Editing a minibinder against a bacterial cupin protein

The target was a bacterial cupin domain-containing protein, possibly a single domain of it.

Target sequence: MILGTPDTIPGEQDSESHGGKGEYFVRTLLDKVPGSAFKYVRDLTLYPGSSIGEHLHSGDEEIYFIISGTGVMVVDGEECVVGPGSAILTQSGSRHGLRNEGAEDLRIFVACAKIAS

The site was a face of strands bordered by loops, and the binder, 77 residues long, lay against it with two helices.

Starting binder: MEEEEEEEEEEEEEEEVQQALRSFAEFLARYVAEQAENGNDEGVTAAEAMLEAVLLFLQYYDEDRRRRRRFGRFGMK

Here is the predicted structure of the unmutated complex.
Amino acid sequence: MILGTPDTIPGEQDSESHGGKGEYFVRTLLDKVPGSAFKYVRDLTLYPGSSIGEHLHSGDEEIYFIISGTGVMVVDGEECVVGPGSAILTQSGSRHGLRNEGAEDLRIFVACAKIAS
Amino acid sequence: MEEEEEEEEEEEEEEEVQQALRSFAEFLARYVAEQAENGNDEGVTAAEAMLEAVLLFLQYYDEDRRRRRRFGRFGMK
Repeated sequence: MILGTPDTIPGEQDSESHGGKGEYFVRTLLDKVPGSAFKYVRDLTLYPGSSIGEHLHSGDEEIYFIISGTGVMVVDGEECVVGPGSAILTQSGSRHGLRNEGAEDLRIFVACAKIAS
Repeated sequence: MEEEEEEEEEEEEEEEVQQALRSFAEFLARYVAEQAENGNDEGVTAAEAMLEAVLLFLQYYDEDRRRRRRFGRFGMK
């Protein structure tokens, strides 16, 4: 089992997640562990004005858990405001995206797992 | 004084985050037990993975908040 810590995971800054806007910072704590149900576990921060573009999940499901900040979650075209403590499950066959329309960082815990073996 | 109040507010927010994550982990643990009782092996496997992810994040979060206090945004020098 591979466990990452802040000392061992430098993180990456990137842009336009799934065709969204702006920049984000991400640390991937687990990534594609062979034989595991996990695809990845991430600590992701969307900068103000940035977004994760709407995209489809197939063969997997994904949880976003809001650590801090406020965002607009879109699931299959329906929007809702999310904030600290919100947990949003996107199941296989659904589309989702997340926008940070505020002035502060939007930090989320992301976990994605395969379904069906 | 003002700096002390800001630190207390940050600690309270971090404690709330940790408590919310622990509560989520407790929910997932109960959910795993329910799936096992119902004989849903695929549901058990997925839910166990999610629970492990939450527990991993809790350990990571504790160290991460200390680094951010020392080194600022994202814990980087």

All structures and outcomes here were computed, and none was checked by experiment. Each step edited the running best, initially the starting binder, and was compared with it.

Step 1. The edits were Y to F at position 60 and E to M at position 63, both in helix 2. Y60 had touched target P6, R27 and L29 and hydrogen-bonded to D43; E63 had rested on target P6, near D7. Predicted affinity fell sharply, and no reliable pose emerged. Losing the tyrosine hydroxyl may have mattered, though the edits were not separated.

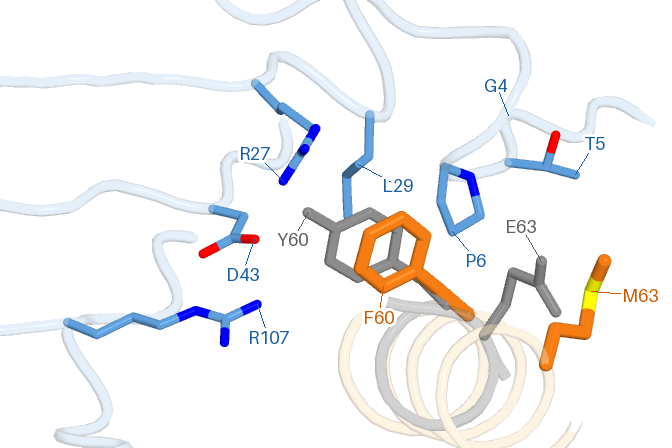
Y to F at position 60 and E to M at position 63 near target P6, R27, L29 and D43, with old side chains gray, new ones orange and target residues blue. The close-ups each come from a single predicted structure, whose polar contacts are dashed; the discussion ignores those that don't recur across predictions.

Step 2. Helix 2 received F to V at position 57 and R to K at position 67. F57 had contacted target L29, D43, I67 and F109, while R67 had formed a salt bridge with target D7. The pair was predicted to be very damaging, leaving the pose uncertain. Lysine kept the charge, so shrinking the ring to valine seemed the likelier cause.

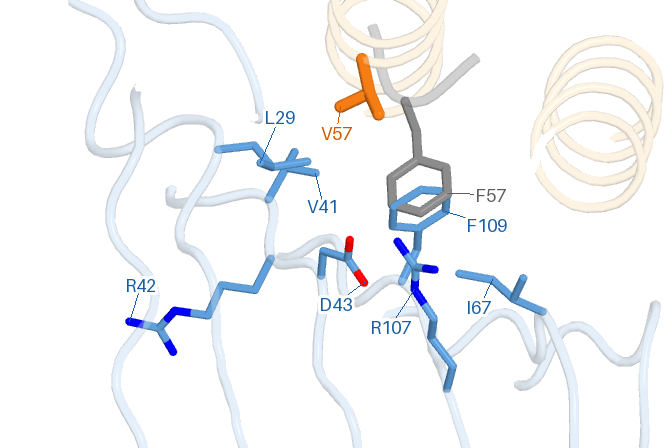
F to V at position 57 with target L29, D43, I67 and F109.

Step 3. F to V at position 57 was combined with Y to V at position 60, replacing two rings that met target L29 and D43. Predicted affinity decreased greatly, without a dependable pose. The short valines probably left this patch uncovered, and neither could hydrogen-bond through its side chain.

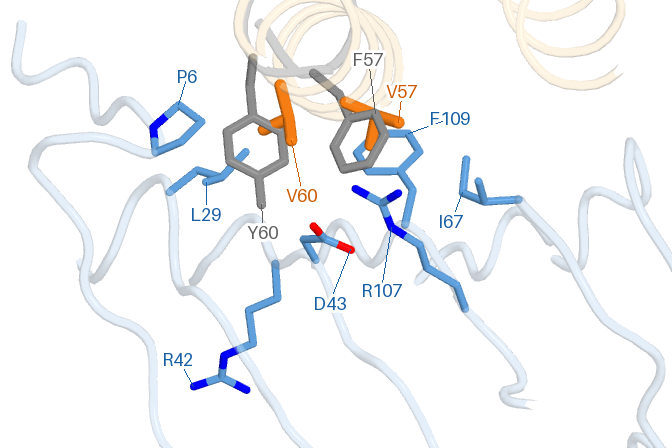
F to V at position 57 and Y to V at position 60, overlaid on the earlier pose by target L29, D43 and F109.

Step 4. The edits were L to I at position 21, in helix 1 against target F65, and R to P at position 68, which had paired with target D43 near R27 and R107. They were predicted to be very harmful, and the binder's placement became unclear. Proline removed the charge and may have disrupted helix 2.

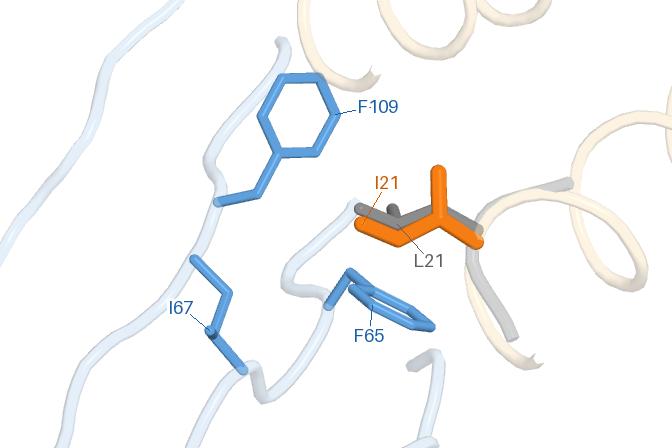
L to I at position 21 with target F65, I67 and F109.

Step 5. Next came E to L at position 42, beside target A116, and F to W at position 57, against target L29, I67 and F109. Predicted affinity fell steeply, with no trustworthy pose. Tryptophan may have been too bulky for the space phenylalanine occupied.

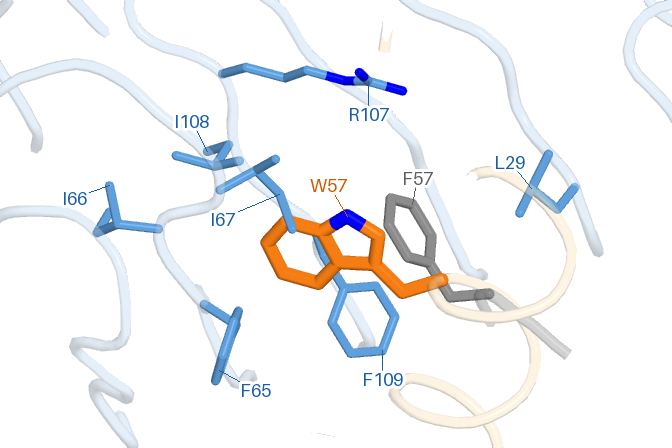
F to W at position 57, overlaid on the earlier pose by target L29, I67 and F109.

Step 6. Helix 2 took A to K at position 53 and L to W at position 56. A53 had faced target F38, V41 and F109, and L56 had touched L30. The result was predicted to be highly damaging, and no pose was convincing. Both edits added bulk, and lysine probably forced a charge into nonpolar surroundings.

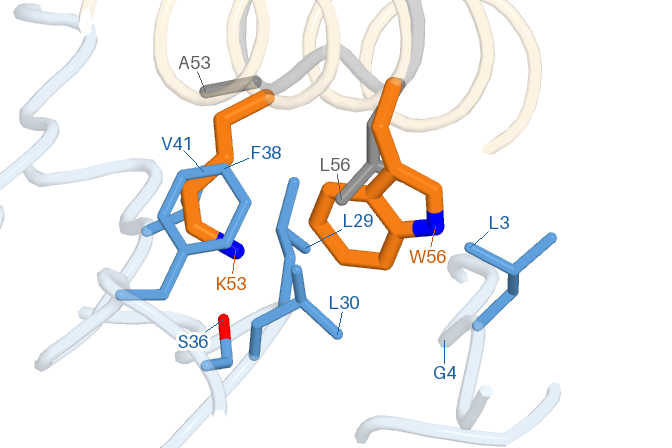
A to K at position 53 and L to W at position 56, overlaid on the earlier pose by target L30, F38 and V41.

Step 7. The edits were A to E at position 20, which had grazed target F65 from helix 1, and G to K at position 43, which had no lasting contact from helix 2. Predicted affinity rose, and this became the running best. E20 brushed target F65, P84 and G85, and K43 brushed Q91. Such faint contacts explained little, but replacing glycine may have steadied the helix.

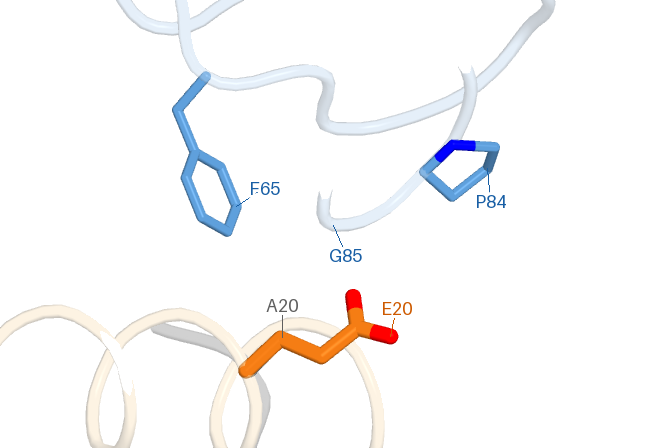
A to E at position 20 with target F65, P84 and G85.

Step 8. D to E at position 64 came with R to T at position 68. These helix 2 residues had formed salt bridges with target R107 and D43, respectively. Predicted affinity decreased markedly. E64 kept its bridge, but T68 made no sustained contact and binder Y61 left R107. Losing the arginine's pairing may have loosened this end.

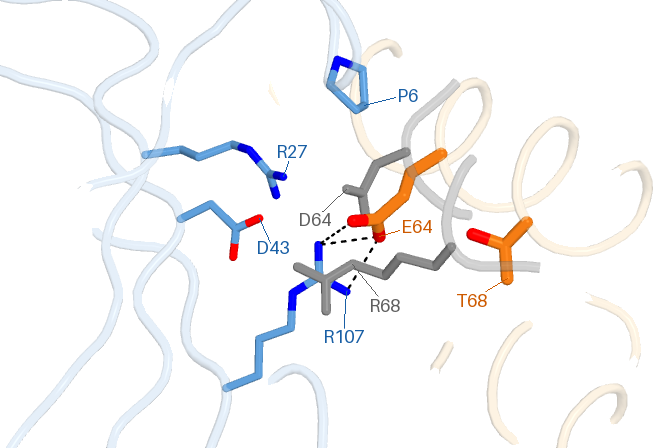
D to E at position 64 and R to T at position 68 with target P6, R27, D43 and R107.

Step 9. The edits were E to V at position 42, on target A116, and A to R at position 46, lightly touching target E61 and I115. They were predicted to be harmful. V42 lost its contact, and R46 lay on I115 without bridging to E61. Binder M50 also left target E61 and E62, suggesting that arginine crowded the helix.

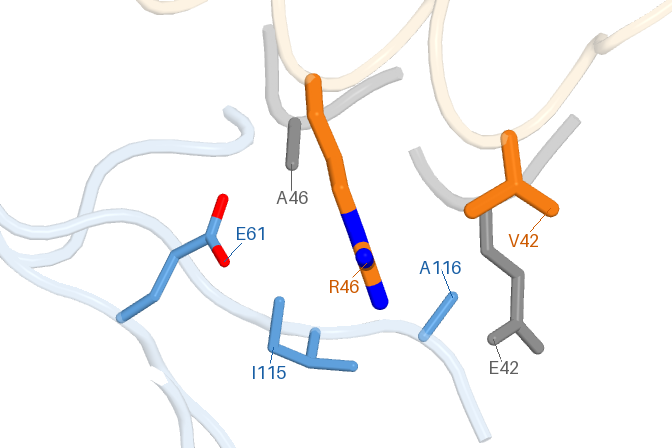
E to V at position 42 and A to R at position 46 with target E61, I115 and A116.

Step 10. L to P at position 21, against target F65, was paired with R to P at position 73, a loop residue that had touched target Y47 and bridged to D105 in the starting design. Predicted affinity fell drastically, and the pose was unresolved. Proline, lacking a backbone amide hydrogen, may have broken helix 1.

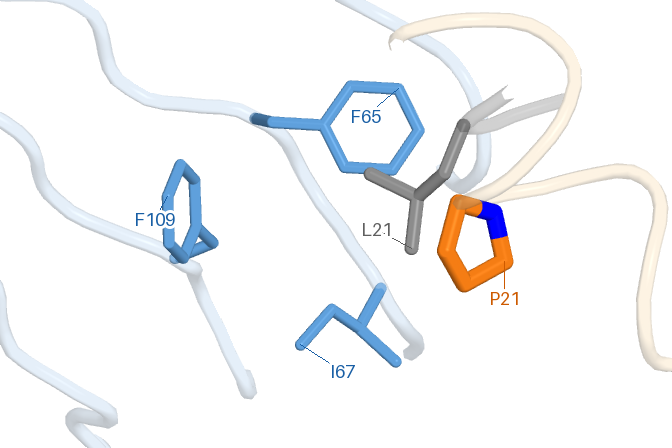
L to P at position 21 with target F65, I67 and F109.

Step 11. The edits were E to R at position 16, in helix 1 without steady target contact, and E to V at position 63, on target P6 near D7. They were predicted to be advantageous and were carried forward. R16 remained clear of the target, while V63 kept the P6 contact. Relieving repulsion with D7 was a plausible reason, although the methionine in step 1 had also removed that charge, alongside a different edit.

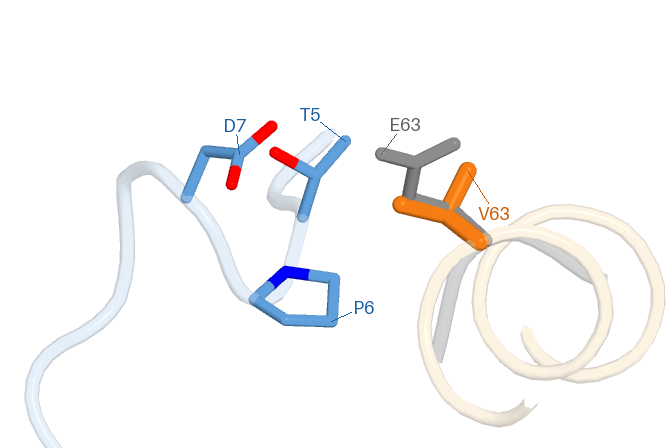
E to V at position 63 with target T5, P6 and D7.

Step 12. F to L at position 24 accompanied M to L at position 50. F24, in helix 1, had covered target I63, F65 and A87; M50, in helix 2, had met target E61, E62, I63, A111 and C112. Predicted affinity increased, giving a new running best. L24 kept the same partners, and L50 exchanged the glutamates for A113. Binder L28 reached target I63, and binder Y31 hydrogen-bonded to E61, suggesting that the leucines let helix 1 settle closer.

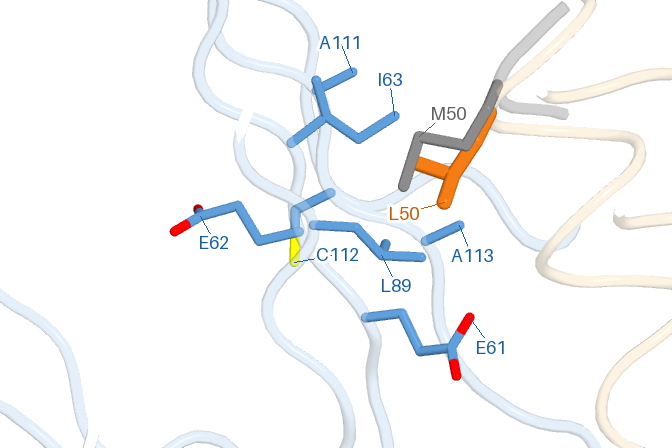
M to L at position 50 with target E61, I63, A111, C112 and A113.

Step 13. Helix 1 received E to G at position 2, which lacked steady contact, and Y to R at position 31, which had hydrogen-bonded to target E61 and Q91 and leaned on L89. Predicted affinity fell. R31 bridged to E61 but lost the other partners, and binder E42 lost its backbone hydrogen bond to target A116. Charge apparently could not replace the ring and hydroxyl, though glycine may have contributed.

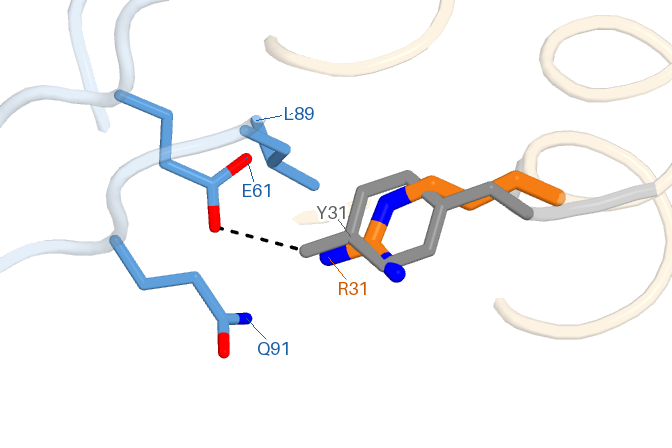
Y to R at position 31 with target E61, L89 and Q91.

Step 14. The edits were L to Y at position 56, on target L30, and Y to N at position 60, on target P6, L29 and D43. They were predicted to be severely harmful, with no credible pose. Asparagine was probably too short to reproduce tyrosine's packing and hydrogen bond.

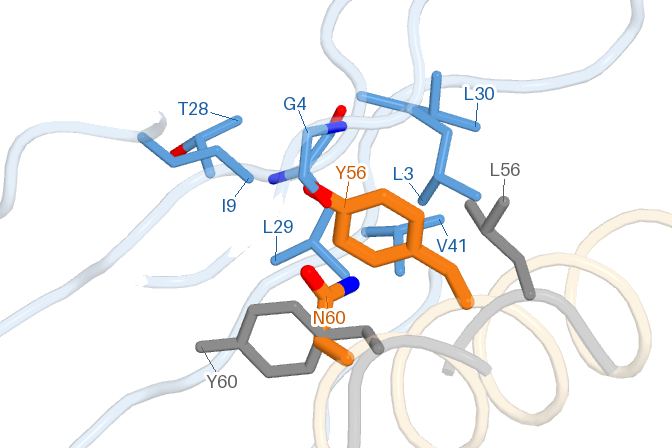
L to Y at position 56 and Y to N at position 60, overlaid on the earlier pose by target L29, L30 and V41.

Step 15. K to Y at position 43 joined F to H at position 57. K43 by now bridged to target E61 and touched I115, while F57 still met target L29, D43, I67 and F109. Predicted affinity decreased sharply, and the pose was indeterminate. Both losing the charge pair and putting a polar ring on a mostly nonpolar patch could have been costly.

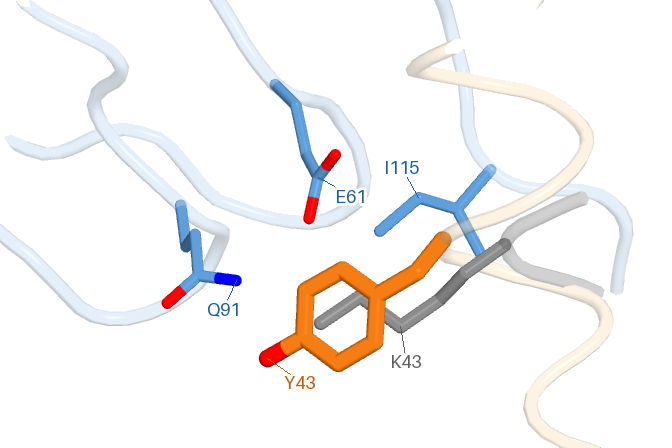
K to Y at position 43, overlaid on the earlier pose by target E61, Q91 and I115.

Step 16. The edits were V to L at position 54, against target F109, and D to V at position 64, which had touched target P6 and bridged to R107. They were predicted to be strongly damaging. L54 and V64 still met F109 and P6, but the bridge vanished and binder L21 left F109. The lost charge or crowding by leucine could have been responsible.

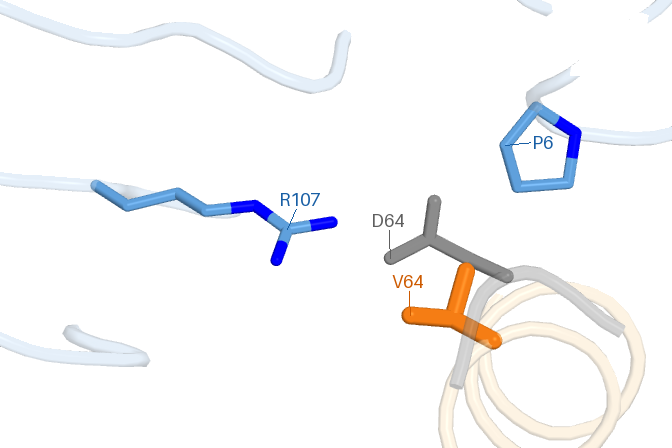
D to V at position 64 with target P6 and R107.

Step 17. A to S at position 46, on target A113 and I115, came with A to V at position 49, on target A37 and F38. Predicted affinity fell. S46 hydrogen-bonded to E61 and V49 reached A113, but binder L24 and A53 left target I63 and V41, respectively. The larger side chains may have nudged the helices away.

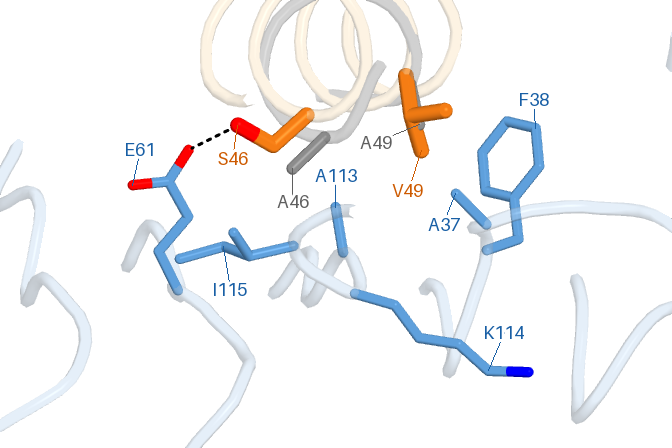
A to S at position 46 and A to V at position 49 with target A37, F38, E61, A113 and I115.

The best design overall came from step 12 and carried the edits of steps 7, 11 and 12. Its modelled interface was confident, and its predicted affinity was far above the start's.

Final binder: MEEEEEEEEEEEEEERVQQELRSLAEFLARYVAEQAENGNDEKVTAAEALLEAVLLFLQYYDVDRRRRRRFGRFGMK

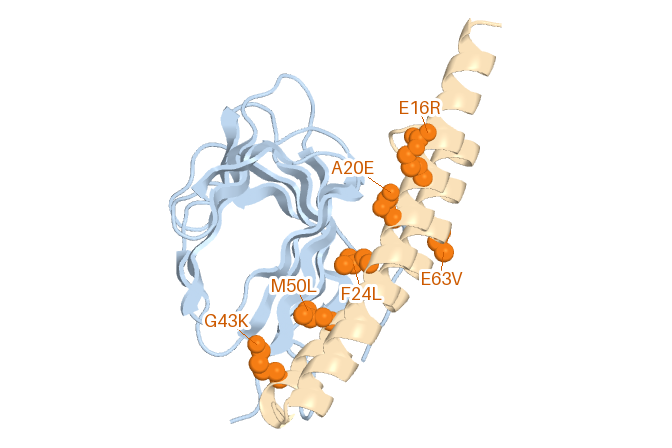
The final complex, with the target pale blue, the binder pale orange and side chains changed from the start as orange spheres.

Because edits always came in pairs, single-position preferences remained inferences. The predictions favored a nonpolar center: binder L21, L24, L50 and V54 over target I63, F65, F109 and A111, F57 against target L29, I67 and F109, and L56 on target L30. Small alanines at binder positions 46, 49 and 53 suited the close approach of helix 2.

Around that center, they favored tyrosines at binder positions 31 and 60, hydrogen-bonding to target E61 and Q91 and to D43, respectively. Binder K43, D64 and R67 complemented target E61, R107 and D7, with uncharged V63 beside target P6. The predictions argued against helix prolines, enlarging those alanines or L56, and replacing F57, either tyrosine, D64 or R68.